Client: My minibinder covers a surface of strands and loops, with a helix alongside, on a DinB superfamily protein from Nocardia amikacinitolerans.

Target sequence: MPASSHDILRWQFDLTWSLARYHFDALTPEDFHWEPGPLIWTVHRGADGNWRPDWAEVEPDPIPVPTVAWLTWHIDWWWSTALAHIEGRTPTPREEVFWAGDAALTRLDDLRVGWSTALEAADPDAPAAYPWPADAGLTVTHLAAWVNAELMKNAAEIGQLRLLRAASLACGV

Starting binder: MEIKELSIEEFAKSLKEGFKKGEEGEYLAEKDGLIYYAELRKYKVWVEVIDKDGKIKEFTVFKEKVDEWLEKLLS

The two are predicted to dock like this:
Amino acid sequence: MPASSHDILRWQFDLTWSLARYHFDALTPEDFHWEPGPLIWTVHRGADGNWRPDWAEVEPDPIPVPTVAWLTWHIDWWWSTALAHIEGRTPTPREEVFWAGDAALTRLDDLRVGWSTALEAADPDAPAAYPWPADAGLTVTHLAAWVNAELMKNAAEIGQLRLLRAASLACGV
Amino acid sequence: MEIKELSIEEFAKSLKEGFKKGEEGEYLAEKDGLIYYAELRKYKVWVEVIDKDGKIKEFTVFKEKVDEWLEKLLS
Repeated sequence: MPASSHDILRWQFDLTWSLARYHFDALTPEDFHWEPGPLIWTVHRGADGNWRPDWAEVEPDPIPVPTVAWLTWHIDWWWSTALAHIEGRTPTPREEVFWAGDAALTRLDDLRVGWSTALEAADPDAPAAYPWPADAGLTVTHLAAWVNAELMKNAAEIGQLRLLRAASLACGV
Repeated sequence: MEIKELSIEEFAKSLKEGFKKGEEGEYLAEKDGLIYYAELRKYKVWVEVIDKDGKIKEFTVFKEKVDEWLEKLLS
């Protein structure tokens, strides 16, 4: 039987996660907060002890470089939002999504498992109201494609930061 | 916490002077029952605003927007 678009996107998701894991499994604690330059998006220890991200409603120009910590927070935020939407739940407001610190990668793996389960159960033709407006005419299949694209993009950014830090240390000797 | 609470005017002045000098630091002030905490970095300030109920809003102001933000804060 020919593979459906939804089946191919689920296959692509598994591939995307495998490629992301190549970099995630190699991260050291020092990689998370490494700043390649002074114009940066990162995370900060808030007054309540929670790790809170840099955030601005309008993206600055020039665009700040995100740290690995910020990127893992950013993945948690959009992915937990997507998962809440597909499951029919109210998503956690952005201001209440904190960087999970030492648990950051464990948290992303929990989202992977939850996402795989949600996609198996979902109607691929059902309307999707995230990340687009509900009246955009887009479906769960479009959301699945968007998740693959966003995850690959953010995983590549994390991988590049890891490699840049390693290269920086090698050249400083 | 070792951060000295400033008047809102001293807070704004310290942030402006810190940016001019390229200094990093932490600043704390109160205005109208709100607590302002700022972490000054070279090109940005990260801000927490804590209300009377302890609810926190946070945002980042990049150097190009700091004067505009401080003007609103002091008004």

Consultant: The binder meets that surface mainly with its second, third and fourth strands. All structures and binding effects here are computed, not measured. Each mutant is compared with the reference, the best design so far.

Client: Is the E2K, K44R mutant a poorer binder than the start?

Consultant: Yes, it is predicted to be far poorer. Position 2 makes no steady target contact either way. On the third strand, Lys44 packs against target Asp54, forms a salt bridge with it and hydrogen-bonds to the Ile40 backbone. Arginine keeps only the salt bridge, so charge alone is probably not enough.

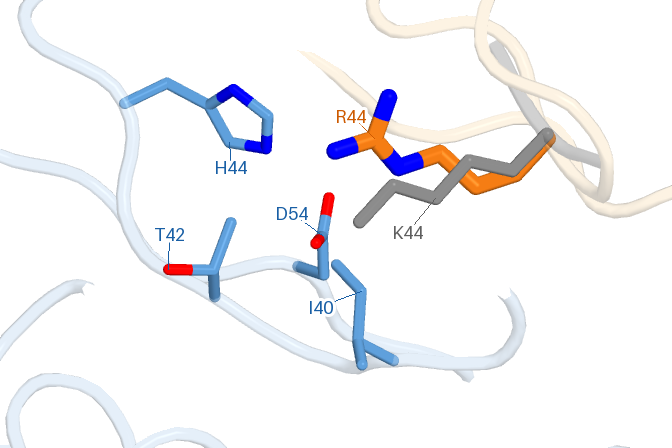
K44R near target Ile40 and Asp54, with the old side chain gray, the new one orange and target residues blue. In every panel, a dashed line is a polar contact in that particular model; the description keeps to bonds found in a majority of the models.

Client: Would E39Y with E48K leave binding unaffected?

Consultant: No, predicted binding drops sharply. In the reference, Glu39 on the second strand hydrogen-bonds to target His44, and Glu48 on the third pairs with target Arg52. Lysine might repel that arginine, but the mutant has no reliable pose to inspect.

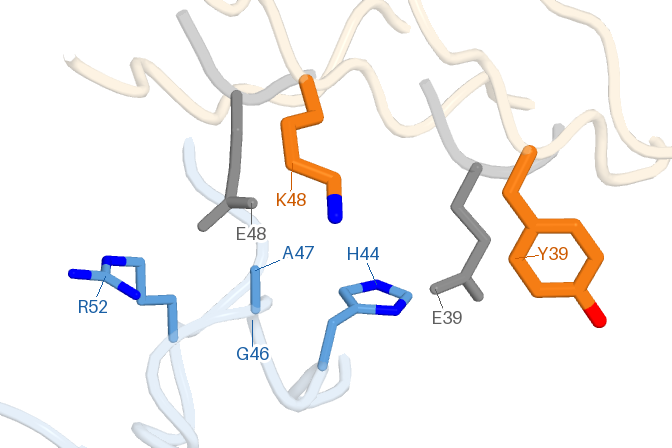
E48K and E39Y with target His44, Ala47 and Arg52.

Client: Do W46F and E48N make the binder stick better?

Consultant: Yes, predicted binding improves, and this becomes the reference. On the third strand, Phe46 keeps tryptophan's packing against target His44 and Arg52 and adds Gly46. Asn48 gives up the Arg52 salt bridge and the Gly46 contact, but keeps the hydrogen bond to the target's Ala47 backbone and packs on that residue. It also removes a negative charge near target Asp48. Snugger packing and less repulsion may both contribute.

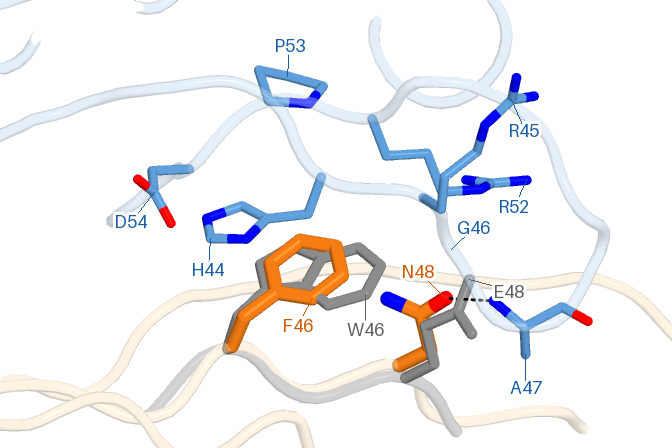
W46F and E48N with target His44, Gly46, Ala47 and Arg52.

Client: Is the F46Y, E58K mutant poorer than this new reference?

Consultant: Yes, far poorer by prediction, with no dependable pose. Glu58, on the fourth strand, forms salt bridges with target Arg52 and Arg94, so lysine there plausibly meets repulsion. The hydroxyl added at position 46 could also interfere.

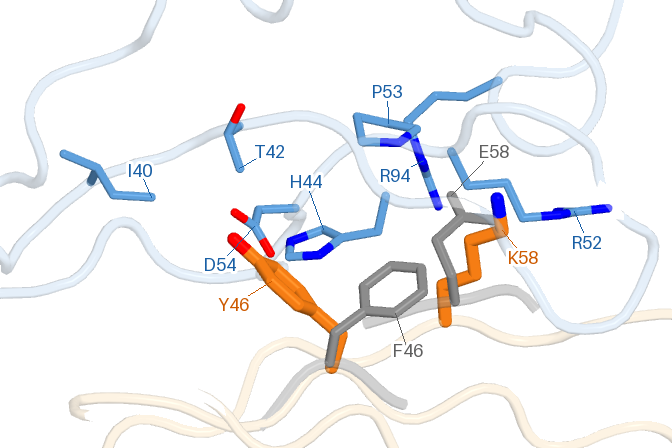
F46Y and E58K, laid onto the earlier design's pose, with target His44, Arg52 and Arg94.

Client: Is binding indifferent to K55L with I56Q?

Consultant: No, a large drop is expected. Both lie on the fourth strand. Lys55 only grazes target Glu96, and leucine loses that touch. Gln56 packs against target Asp48 and Arg52 as isoleucine does, and adds hydrogen bonds to both. However, binder Phe46, Asn48 and Thr60 each lose some packing, which may outweigh the new bonds.

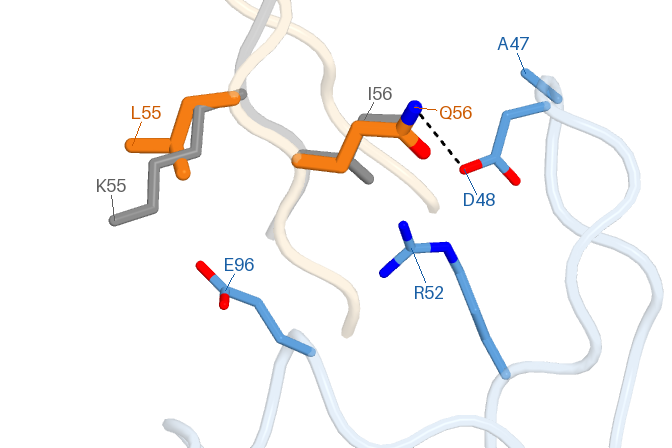
I56Q and K55L with target Asp48, Arg52 and Glu96.

Client: Does I56T with T60L strengthen binding?

Consultant: No, the prediction is much worse, and no pose is trustworthy. Thr60, on the fourth strand, packs against target Trp41 and Asp54, hydrogen-bonds to Asp54 and pairs backbone to backbone with Trp55. Leucine lacks its hydroxyl, while threonine at 56 offers less nonpolar surface. Either could matter.

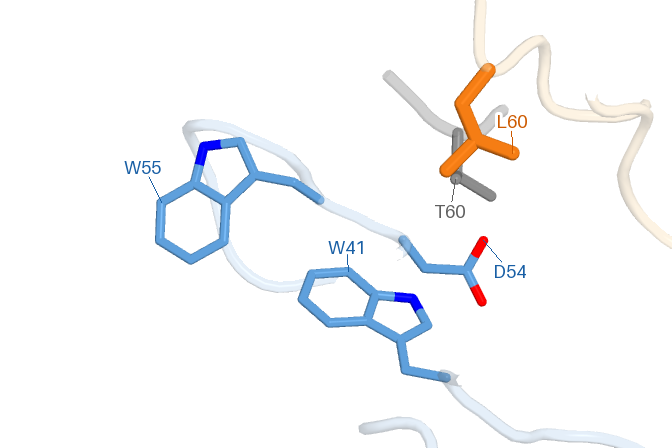
T60L with target Trp41, Asp54 and Trp55.

Client: Does the N48Y, F62M mutant bind more weakly?

Consultant: Yes, much more weakly in the prediction. Phe62, on the fourth strand, lies against a hydrophobic target patch of Leu39, Trp41, Pro60 and Pro64, and methionine reaches only Trp41 and Pro60. Tyr48 keeps the contacts with target Ala47 and adds Gly46, but binder Tyr37 and Phe46 lose their packing on those residues, perhaps crowded out.

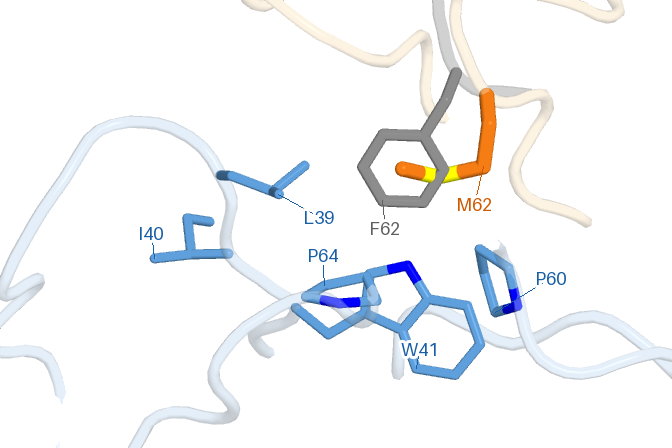
F62M with target Leu39, Trp41, Pro60 and Pro64.

Client: Would Y37R with F59Y leave binding as it is?

Consultant: No, computed binding falls steeply. Arg37, on the second strand, packs against target Ala47 as tyrosine does, and position 59 loses only a faint touch on target Trp55. Those changes explain little, although binder Phe46, Asn48 and Thr60 again lose packing.

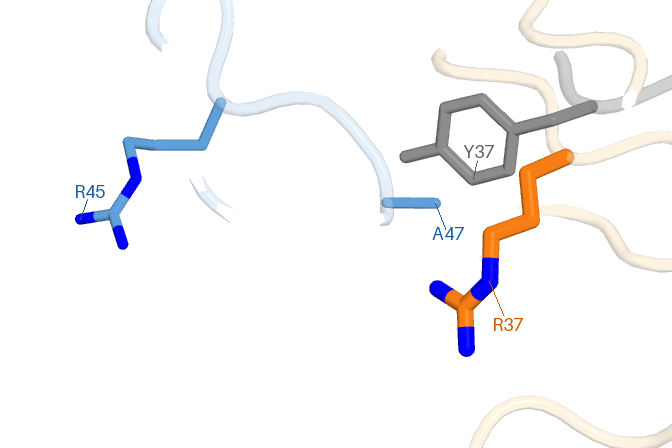
Y37R with target Arg45 and Ala47.

Client: Do N48Y and T60K give a tighter binder?

Consultant: No, predicted binding is far worse, with no reliable pose. Lysine might seem suited to target Asp54, but that aspartate already pairs with binder Lys44. The mutant replaces compact, hydrogen-bonding side chains with larger ones, which may not fit.

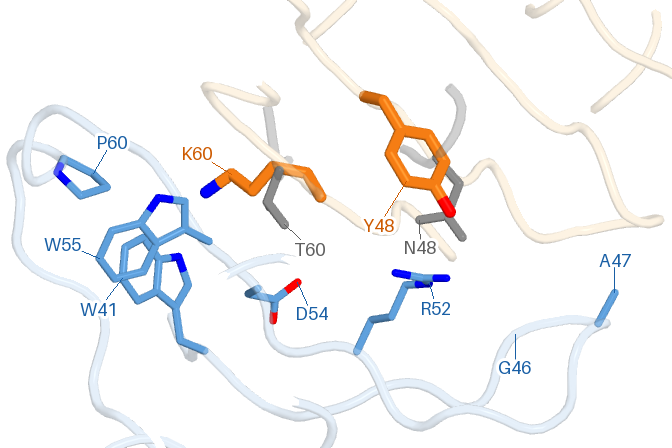
T60K and N48Y with target Trp41, Ala47, Asp54 and Trp55.

Client: Is the Y37R, Y43R mutant a poorer binder?

Consultant: Yes, it is predicted to be poorer. Arg37 still packs against target Ala47, and Arg43, in a binder loop, takes over tyrosine's packing on target Pro38. As in the other Y37R mutant, Phe46 loses target Gly46 and Asn48 stops packing on Ala47, suggesting that arginine at 37 unsettles its neighbors.

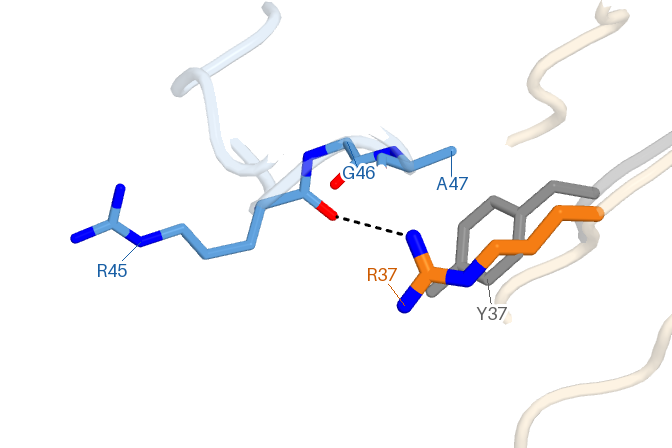
Y37R with target Arg45, Gly46 and Ala47.

Client: Would E39Q with E58D go without effect?

Consultant: No, predicted binding rises, and both substitutions enter the reference. Gln39 trades the hydrogen bond to target His44 for one to the Arg45 backbone. The shorter Asp58 keeps the packing on target Arg52 and both salt bridges, while its backbone gains a hydrogen bond to Arg94. These gains apparently outweigh losing binder Arg41's salt bridge to target Glu35 and Thr60's packing on Trp41, though neither substitution can be credited alone.

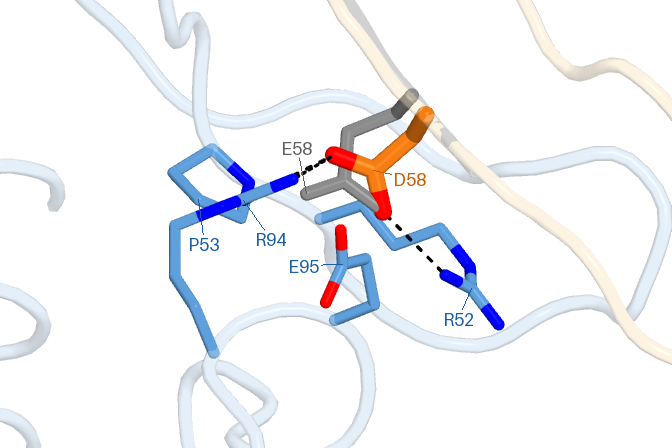
E58D with target Arg52 and Arg94.

Client: Does Y43H with F62K improve the hold on the target?

Consultant: No, predicted binding stays roughly level, so the reference stands. His43 still packs against target Pro38. Lys62 leaves the hydrophobic patch and hydrogen-bonds to the target's Asp61 backbone, which may compensate. An aromatic ring at 62 appears dispensable.

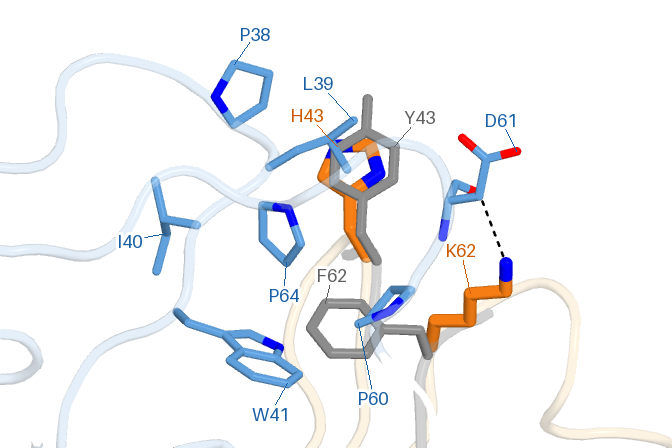
F62K and Y43H with target Pro38, Trp41 and Asp61.

Client: Is the Q39N, F46L mutant weaker?

Consultant: Yes, it is expected to be far weaker. Asn39 loses the bond to the target's Arg45 backbone, probably for lack of reach. Leu46 keeps target His44 but loses Gly46 and Arg52, suggesting that it covers this surface less well than a flat ring.

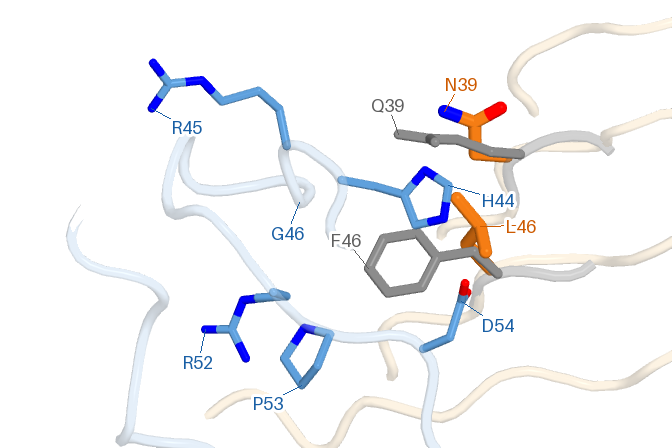
F46L and Q39N with target His44, Arg45, Gly46 and Arg52.

Client: Is binding unchanged by Y43N with F62L?

Consultant: No, it rises in the prediction, making this the reference. Asn43 swaps packing on target Pro38 for a hydrogen bond to its backbone. Leu62 loses target Pro64 but keeps Leu39, Trp41 and Pro60, and binder Thr60 regains Trp41. The new bond and a better fit around the tryptophan could each help.

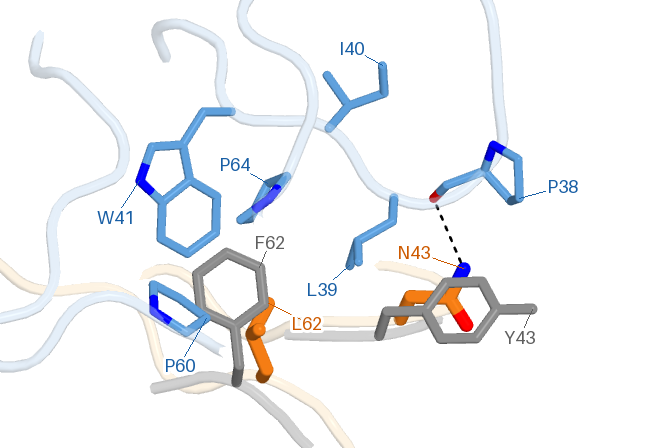
F62L and Y43N with target Pro38, Leu39, Trp41 and Pro60.

Client: Do I50V and L62M make it stick better?

Consultant: No, computed binding is about the same, and neither is kept. Position 50, on the third strand, only brushes target Ala47 either way. Met62 loses target Leu39, and Thr60 loses Trp41, at little apparent cost. That hints that N48Y is the main problem in the earlier methionine mutant.

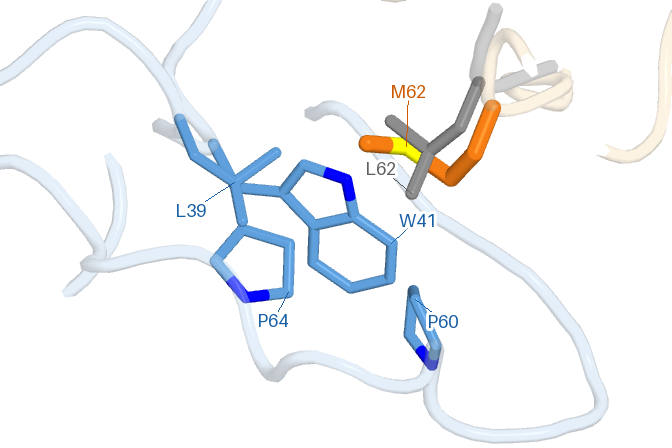
L62M with target Leu39, Trp41 and Pro60.

Client: Is the N48E, K55N mutant poorer than the reference?

Consultant: Yes, it is modeled as poorer. Glu48 restores the salt bridge to target Arg52, but again brings negative charge near target Asp48, and binder Phe46 loses its Gly46 contact. Asn55 loses the slight touch on target Glu96. The salt bridge seems not to repay these costs.

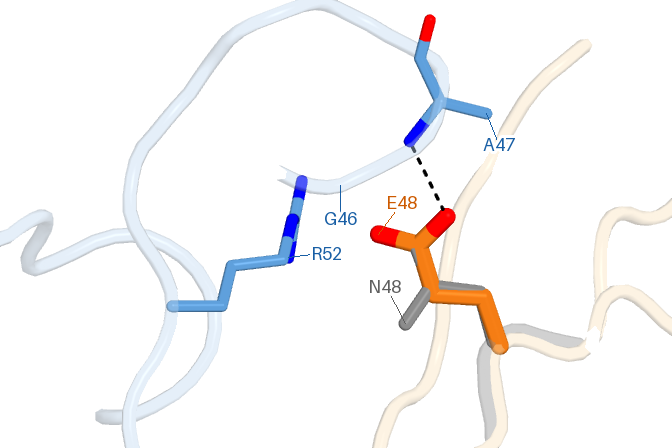
N48E with target Gly46, Ala47 and Arg52.

Client: Would F46H with T60Y leave binding intact?

Consultant: No, predicted binding drops heavily, and the pose is uncertain. Histidine puts a more polar ring against target His44 and Arg52, and tyrosine may be too bulky for threonine's place beside target Trp41 and Asp54. Their effects cannot be separated.

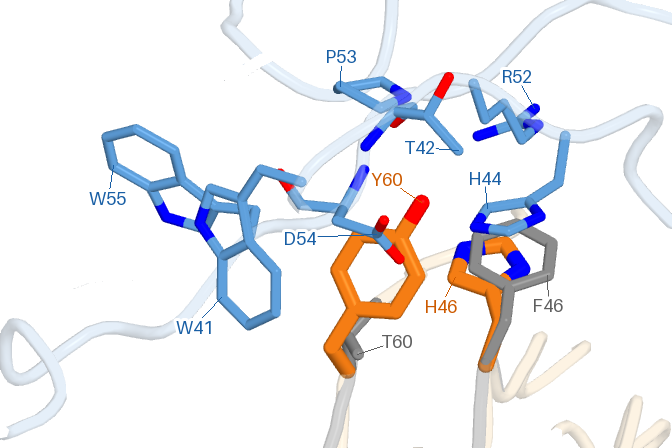
T60Y and F46H, laid onto the earlier design's pose, with target Trp41, His44, Arg52 and Asp54.

Client: Does Y37E with Q39K improve binding?

Consultant: No, the prediction is far worse. Glu37 keeps the packing on target Ala47 and adds a hydrogen bond to its backbone, while Lys39 still bonds to the target's Arg45 backbone. The contacts do not explain the loss, though both substitutions introduce charge.

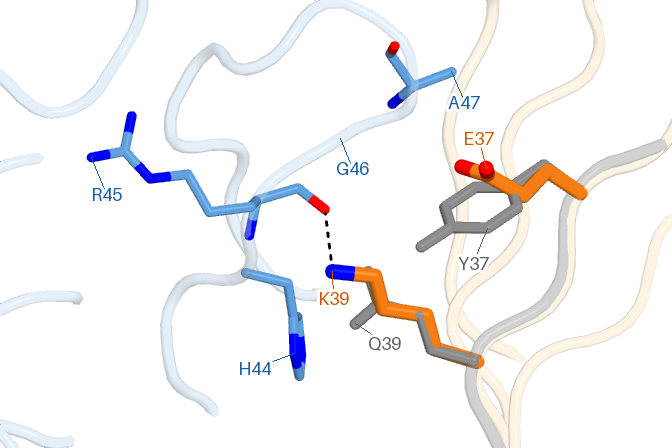
Y37E and Q39K with target His44, Arg45 and Ala47.

Client: Which design comes out best overall?

Consultant: The one carrying E39Q, Y43N, W46F, E48N, E58D and F62L. It has a confidently modeled interface and is predicted to bind far better than the start.

Final binder: MEIKELSIEEFAKSLKEGFKKGEEGEYLAEKDGLIYYAQLRKNKVFVNVIDKDGKIKDFTVLKEKVDEWLEKLLS

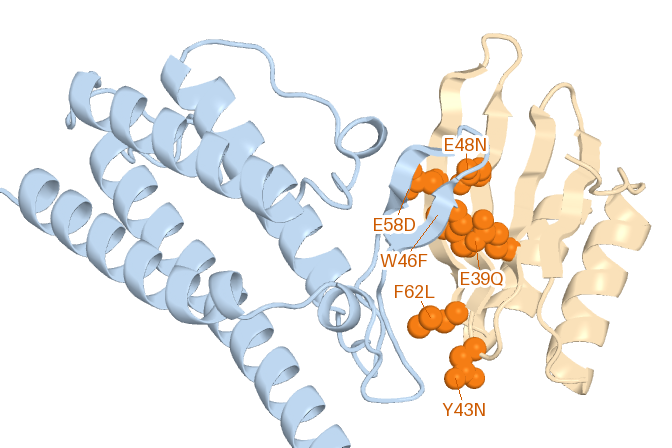
The final complex, with the target pale blue, the binder pale orange and side chains that differ from the start as orange spheres.

Client: So what does this target want from a binder?

Consultant: Every mutant pairs substitutions, so individual preferences are inferences. On the third strand, the predictions favor Lys44 against target Asp54, Phe46 across target His44, Gly46 and Arg52, and a small neutral Asn48 at target Ala47. On the fourth, they favor Ile56 against target Asp48 and Arg52, an acidic residue such as Asp58 between target Arg52 and Arg94, and compact Thr60 beside target Asp54 and Trp55.

Around that core, they favor Tyr37 for packing on target Ala47, and the neutral amides Gln39 and Asn43 for bonding to the target backbone. Leu62 suits the hydrophobic patch, although that position is fairly tolerant.

They argue against arginine at 44, charge at 37 or 48, lysine at 39 or 58, polar replacements at 56, bulk at 48 or 60, and tyrosine, leucine or histidine at 46. An extra hydrogen bond or salt bridge is not expected to help when the neighboring packing suffers.